Mutations in a nanobody designed against a Mesorhizobium protein

The target is the aminopeptidase P family N-terminal domain-containing protein from a Mesorhizobium species, or possibly a single domain of that protein.

Target sequence: MNEPTNSGMDFPVEEYRTRLQRTQEEMAKHDLPVLLLHQPENIQYLTGLDSGAGFFSYHAVAVPSHGDPVLILRDVEIPAAHVTSWVRSHTSYA

Starting nanobody, numbered sequentially along the chain: QVQLQESGGGLVQAGGSLRLSCAASGSTSGIVMYGWYRQAPGKQRELVAVIVGETIDYADSVKGRFTISRDNAKNTVYLQMDSLRPEDTAVYYCNAEVMGRGLNSYWGQGTQVTVSS

Here is the predicted structure of the unmutated complex.
């Protein structure tokens, strides 16, 4: 299966996966079993998520010690998140 | 404004099983992540298991023996602990992360698990 072409992503998925791997390696050095990201620039760095619509909604990302990050956003924001972000795991809040 | 109440701890012989429960009450609709942590005497608190969305992660020391799960209808998260060892002896704490104006952490008071040889 071909990698998704950029429909709104700034970098190929491989770049984001490299960033994730480095982050998880750093987490291990500091005994961080899960990392919660709140700042838009850190979220975008790891996930590509563009928080342009986030002015009225809070976004967060959970980074587990292994595997893919989890987007934490409202259900209605998920289709827009998929335009810029490679991450497909999510949970939502009211 | 989330309260967490753990239950199910106790004394068990090595090789046995226990199931911990953590009932969440209050403003629970904002809970986005549950975790179980443990702290043995003289040791730092460590993550045991976490569930966020469909993603589950475990500490290496418990993989294959412990299972986290949840029942959203009851606002309850569980930790099934099988093949228990004396080194699993600890106070086990439930954690919830609640989204509001940012993420806020809530913790239960803990439940003691003691595994005798």
């Amino acid at each position: 299966m071909n990698e998704p072409t950029n429909s709104g992503m700034d970098f190929p998925v491989e770049e984001y996966r490299t960033r994730l791997q480095r982050t998880q390696e750093e987490m291990a050095k500091h005994d961080l079993p899960v990392l919660l990201l709140h700042q838009p620039e850190n979220i975008q760095y790891l996930t590509g998520l563009d928080s342009g619509a986030g002015f009225f909604s809070y976004h967060a990302v959970a980074v587990p010690s292994h595997g893919d990050p989890v987007l934490i956003l409202r259900d209605v924001e998920i289709p827009a998140a998929h335009v810029t972000s490679w991450v497909r795991s999510h949970t939502s809040y009211a | 404004q989330v309260q967490l109440q753990e239950s199910g701890g106790g004394l068990v012989q090595a090789g046995g099983s226990l199931r911990l429960s953590c009932a969440a009450s209050g403003s629970t609709s904002g809970i986005v992540m549950y975790g179980w942590y443990r702290q043995a005497p003289g040791k730092q608190r460590e993550l045991v298991a976490v569930i966020v969305g469909e993603t589950i992660d475990y500490a290496d020391s418990v993989k294959g023996r412990f299972t986290i799960s949840r029942d959203n209808a009851k606002n309850t998260v569980y930790l099934q602990m099988d093949s228990l060892r004396p080194e699993d002896t600890a106070v086990y704490y439930c954690n919830a992360e609640v989204m509001g104006r940012g993420l806020n952490s809530y913790w239960g008071q803990g439940t003691q698990v003691t595994v005798s040889s």

All structures and effects on binding described here are computed rather than measured, and reflect how a structure prediction model judges the interface.

Step 1. A59T+L103I leaves predicted binding essentially unchanged from the starting design, which remains the reference. Binder position 59, in CDR2, makes no lasting contact with the target as either alanine or threonine. In CDR3, L103 lies against target L36 and H38, whereas isoleucine, which branches closer to the backbone, keeps only L36. Elsewhere, binder M33 loses target L36, while binder V32 and L47 pick up target Y93 and V34, respectively. These small gains and losses may cancel.

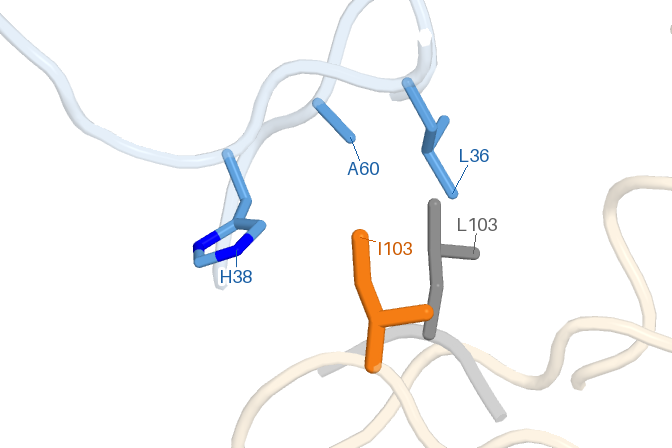
L103I beside target L36, H38 and A60, with the old side chain in gray, the new one in orange and target residues in blue. Only one of the repeated predictions is pictured each time, with dashes for its possible hydrogen bonds; the description keeps to bonds found in a majority of the models.

Step 2. M99L is predicted to destabilize the complex severely and is discarded. In the reference, this CDR3 methionine sits among target Y58, H59, A60 and Y93, a largely aromatic site suited to a flexible, nonpolar side chain. The model cannot place the leucine variant reliably, so there are no new contacts to compare. Leucine is similarly hydrophobic but shorter and branched, which suggests that shape matters here, at least with the neighboring binder residues as they stand.

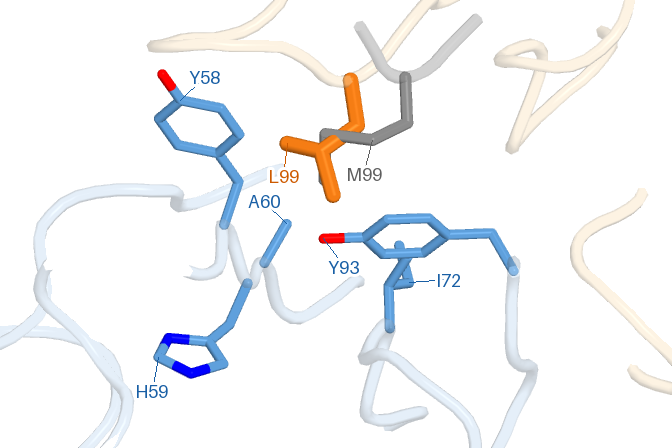
M99L with target Y58, H59, A60, I72 and Y93.

Step 3. With E97L, predicted binding is weaker, and the reference stays. Binder E97, in CDR3, rests against target L36, presumably through the nonpolar stem of its side chain. Leucine might seem a more natural partner for another leucine, yet the variant has no dependable modelled pose. The contacts do not explain the loss, although the glutamate may have a role beyond touching L36.

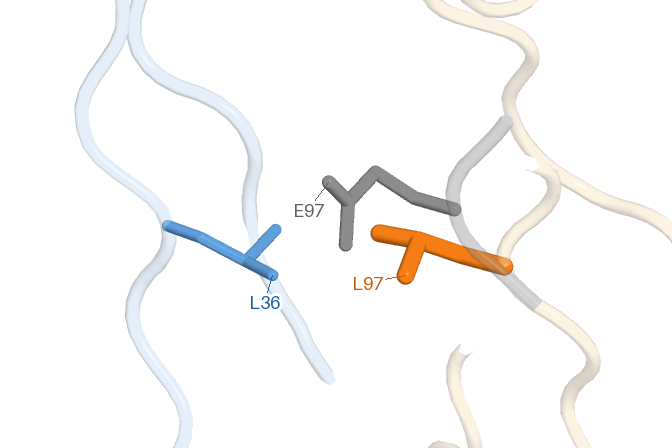
E97L next to target L36.

Step 4. M99L+G100N ranks far worse than the reference, and neither mutation is kept. Binder M99 again gives way to leucine in the site around target Y58 and Y93, while the adjacent G100, which only grazes Y58, acquires a polar side chain. The binding pose is again uncertain. Since M99L alone has a similar effect, this step shows only that asparagine does not rescue it.

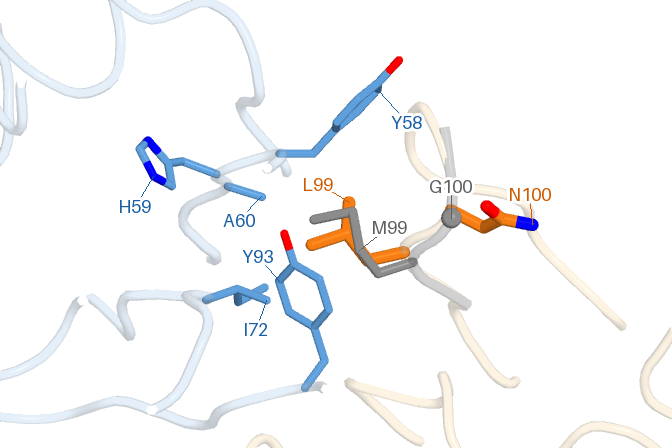
M99L+G100N near target Y58, H59, A60, I72 and Y93.

Step 5. D57S is predicted to stabilize the complex greatly and becomes the reference. The original CDR2 aspartate hydrogen-bonds to both the side chain and the backbone of target S65. Serine retains a bond to S65, and also nestles against target P33 and bonds to its backbone. Binder M99 now reaches target I72, and the backbone of framework residue D60 bonds to target D31, although this brings their negative charges close together. A small, neutral hydroxyl side chain plausibly lets this edge of the nanobody settle more snugly against the target loops.

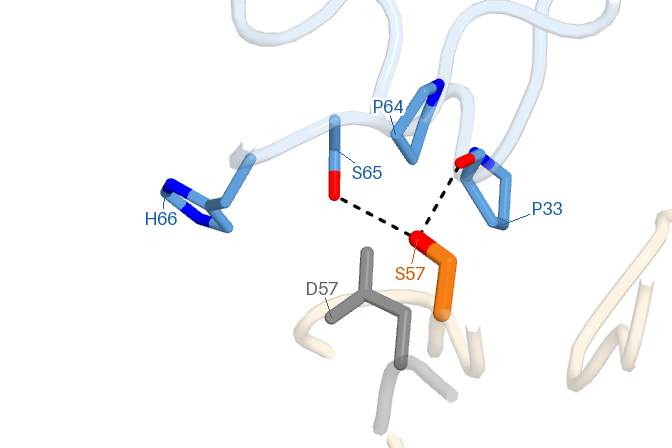
D57S among target P33, P64, S65 and H66.

Step 6. V52P+G102L makes the nanobody much less likely to bind, by the model, and is set aside. Binder V52, in CDR2, covers the nonpolar strand residues A62 and V70 of the target, while G102, in CDR3, only brushes target Y58. No reliable pose emerges for the variant. Proline removes a backbone hydrogen-bond donor, and replacing glycine restricts the bends a loop can make, so either mutation could distort the binding surface.

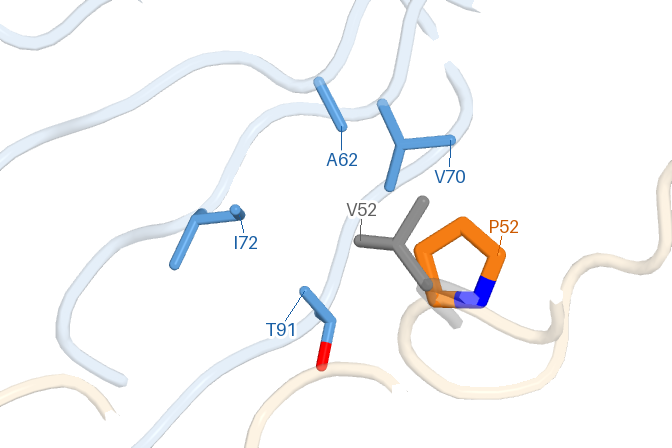
V52P with target A62, V70, I72 and T91.

Step 7. V32F+G100L performs about as well as the reference in silico and is not adopted. In CDR1, V32 touches target I72 and Y93; phenylalanine keeps I72 but trades Y93 for L36. Binder M33 gains target V34, while binder M99 loses I72. Leucine at binder position 100 makes no persistent contact, where glycine skims target Y93. The aromatic ring appears to redistribute hydrophobic contact without a net benefit.

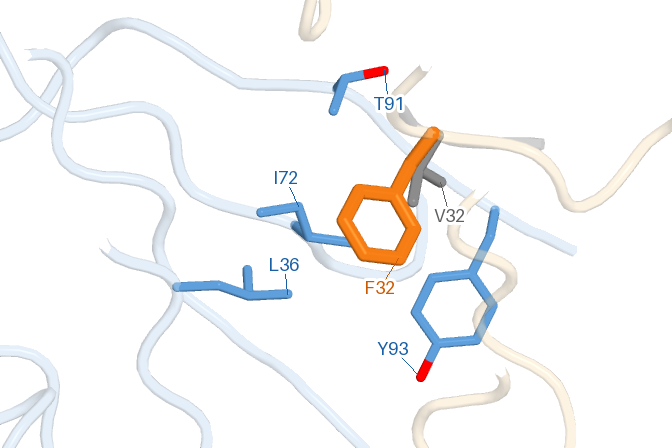
V32F beside target L36, I72, T91 and Y93.

Step 8. Predicted binding is far weaker for G53A+S57N, so the reference is retained. Binder position 53, in CDR2, stays at the fringe of target H90 and T91 with either residue. Asparagine at binder position 57 gives up the serine's bonds to target P33 and S65, instead touching P64 and bonding to the backbone of H66. The bond from binder D60 to target D31 also disappears, though binder V32 gains target T91. This undoes much of the arrangement from step 5 and points toward S57N, but a cost from G53A cannot be excluded.

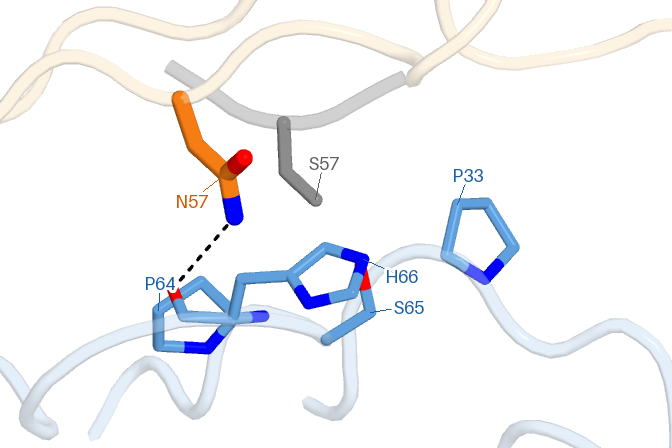
S57N among target P33, P64, S65 and H66.

Step 9. V52F underperforms the reference in silico and is dropped. Phenylalanine preserves the valine's contacts with target A62 and V70 and extends to V34 and P64, but binder T55 loses its contact with V70. The ring may crowd a surface that valine and threonine already cover well together. Touching more of the target does not necessarily improve the prediction.

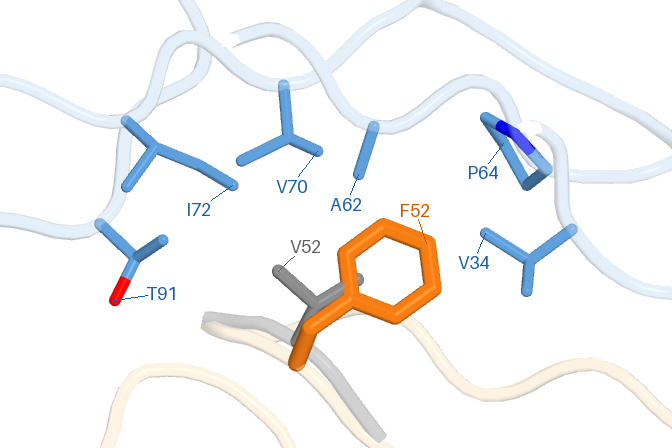
V52F with target V34, A62, P64, V70, I72 and T91.

Step 10. G53K+M99L ranks far below the reference and is not carried forward. Lysine puts a long, charged side chain where the binder's glycine lies just within reach of target H90 and T91. Leucine replaces the methionine that now contacts target Y58, H59, I72 and Y93. The model finds no trustworthy arrangement for the complex. The result resembles steps 2 and 4, although the lysine may contribute as well.

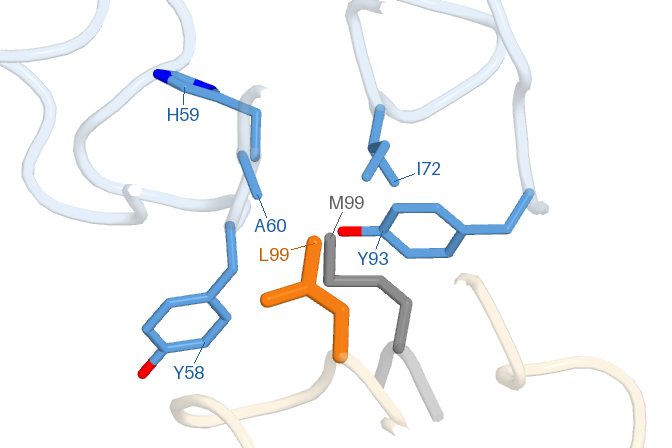
M99L near target Y58, H59, A60, I72 and Y93.

Step 11. G100R has no appreciable effect on predicted binding, and the reference is unchanged. The binder's glycine only glances off target Y93, and arginine finds no stable partner. Together with the leucine in step 7, this suggests that a side chain here points away from the interface, where its size and charge matter little.

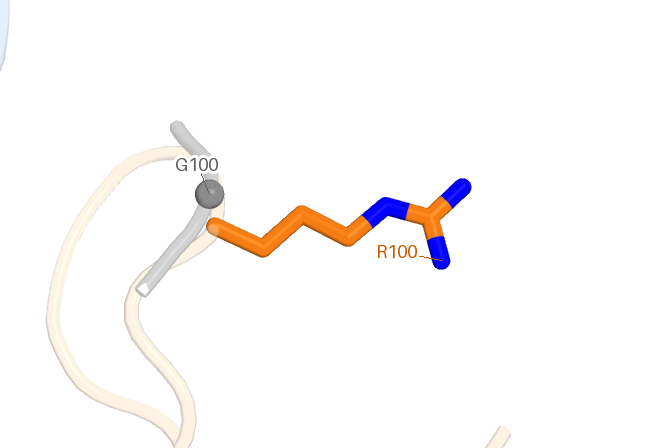
G100R, with no target residue close enough to be drawn.

Step 12. M99L+L103F outperforms the reference in silico and replaces it. Binder L99 keeps the methionine's contacts with target Y58, H59 and Y93, and touches A60 in place of I72. Binder F103 retains target L36 and H38 while spreading onto A60 and I72. In addition, binder S29 forms a backbone-to-backbone hydrogen bond with target A94, the backbone of binder R101 bonds to target H38, and binder M33 gains target V34. Every earlier variant containing M99L fares badly in the model, so the larger ring may fill space that leucine leaves open, notably around I72. L103F is not tested alone, however, and the gain can be assigned only to the pair.

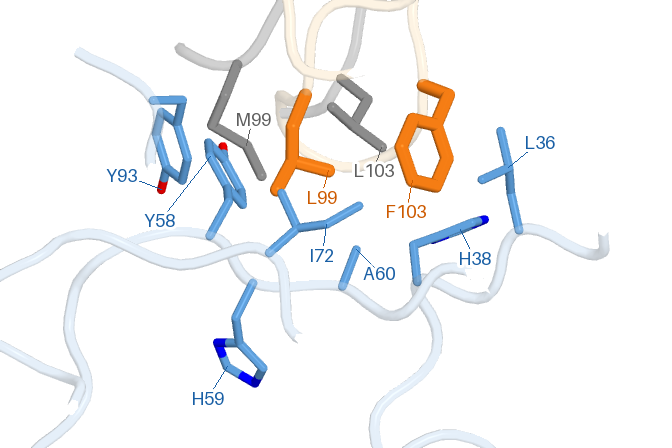
M99L+L103F with target L36, H38, Y58, H59, A60, I72 and Y93.

Step 13. E97L+R101Y is predicted to destabilize the complex substantially and is rejected. Binder L97 still meets target L36, as the glutamate does. In CDR3, R101 lies along target Y58 and bonds through its backbone to H38, whereas tyrosine loses that bond and scarcely reaches Y58. Binder S29, M33 and L99 also lose their respective contacts with target A94, V34 and H59, suggesting a broad loosening. E97L is already unfavorable in step 3, so the share due to tyrosine is unclear.

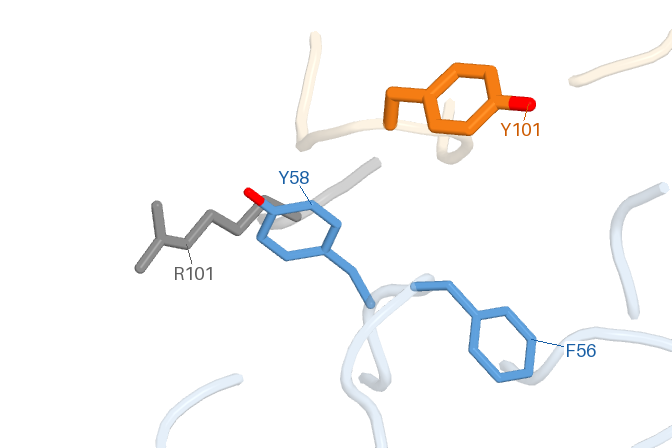
R101Y near target F56 and Y58, with the old binder laid onto the new pose.

Step 14. R101D leaves the nanobody far less likely to bind, by the model, and the arginine stays. Aspartate maintains neither the contact with target Y58 nor the backbone bond to H38. The bond between binder S29 and target A94 is lost too, as are the contacts of binder E97 with target L36 and binder L99 with target A60. Arginine's long side chain and flat, positive tip suit an aromatic neighbor and may hold CDR3 in position. A short, negative side chain offers neither feature.

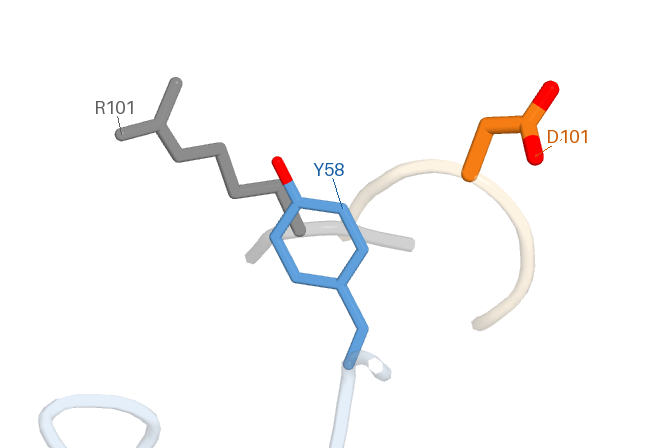
R101D near target Y58, with the old binder laid onto the new pose.

Step 15. A59Y ranks worse than the reference and is not retained. The binder's alanine lies at the margin of target D31 and P33, and tyrosine makes fuller contact with D31. Binder S57 also gains a contact with target P64 and a bond to the backbone of S65. These additions do not account for the weaker prediction, though a bulky ring beside an aspartate might hinder its hydration.

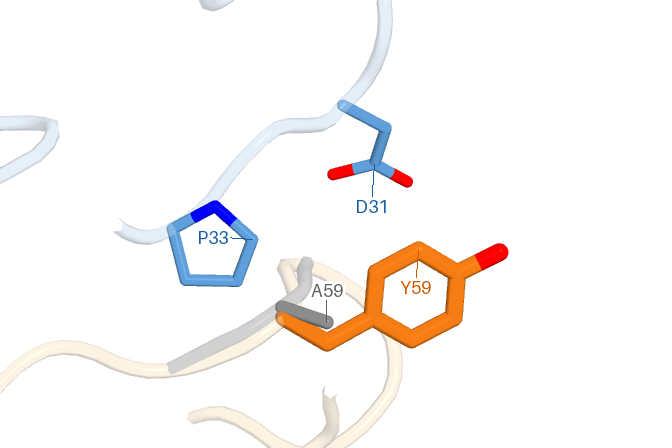
A59Y beside target D31 and P33.

Step 16. With E97F, predicted binding is much weaker, and the mutation is discarded. Phenylalanine touches target L36 just as glutamate does, but binder S29 loses its bond to target A94, binder M33 loses target V34, and binder L99 loses target A60. As with leucine at this position, greater hydrophobicity brings no advantage. The glutamate may instead help to organize the surrounding binder loops, although the contacts do not establish this.

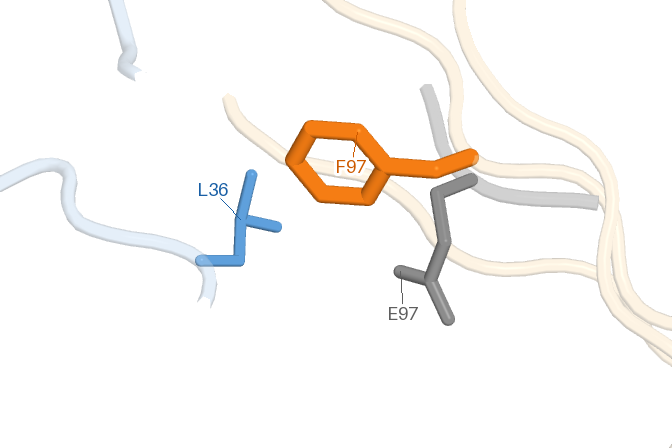
E97F next to target L36.

The best design overall is the reference from step 12, which carries D57S+M99L+L103F. It ranks far better than the starting nanobody, and its interface is predicted with confidence.

Final sequence: QVQLQESGGGLVQAGGSLRLSCAASGSTSGIVMYGWYRQAPGKQRELVAVIVGETISYADSVKGRFTISRDNAKNTVYLQMDSLRPEDTAVYYCNAEVLGRGFNSYWGQGTQVTVSS

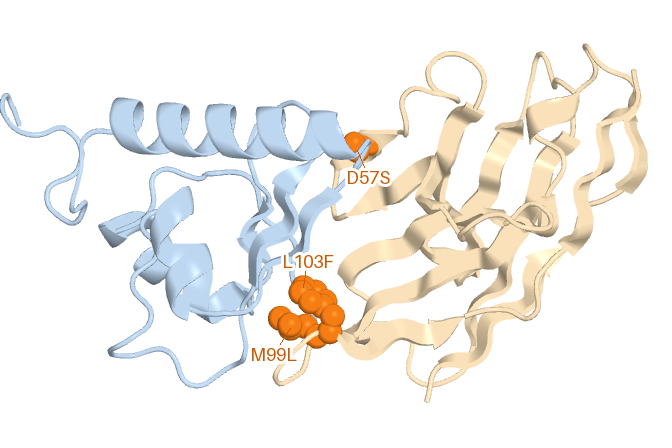
The whole final complex, with the target in pale blue, the binder in pale orange and the side chains that differ from the start as orange spheres.

The predictions favor a binder that covers the target's nonpolar strand residues V34, L36, A60, A62, V70 and I72 with closely fitted side chains. Binder V32, M33, V50, V52 and T55 supply much of this cover, with valine preferred to phenylalanine at position 52. In CDR3, the favored combination is an aromatic F103 spanning target L36, H38, A60 and I72, together with L99 against target Y58, H59 and Y93. At the edges, the model prefers a small hydroxyl side chain at binder position 57, between target P33 and S65, and arginine at position 101, against target Y58. Backbone hydrogen bonds from binder S29, D60 and R101 complete the modelled interface, while position 100 tolerates very different residues.

The predictions argue against leucine at binder position 99 without phenylalanine at 103, hydrophobic replacements for E97, aspartate at 57 or 101, and bulky rings at 52 or 59. Proline at 52, asparagine at 57, tyrosine at 101 and substitutions of G53 or G102 appear only in unfavorable combinations, so they call for caution even though their separate effects are unknown.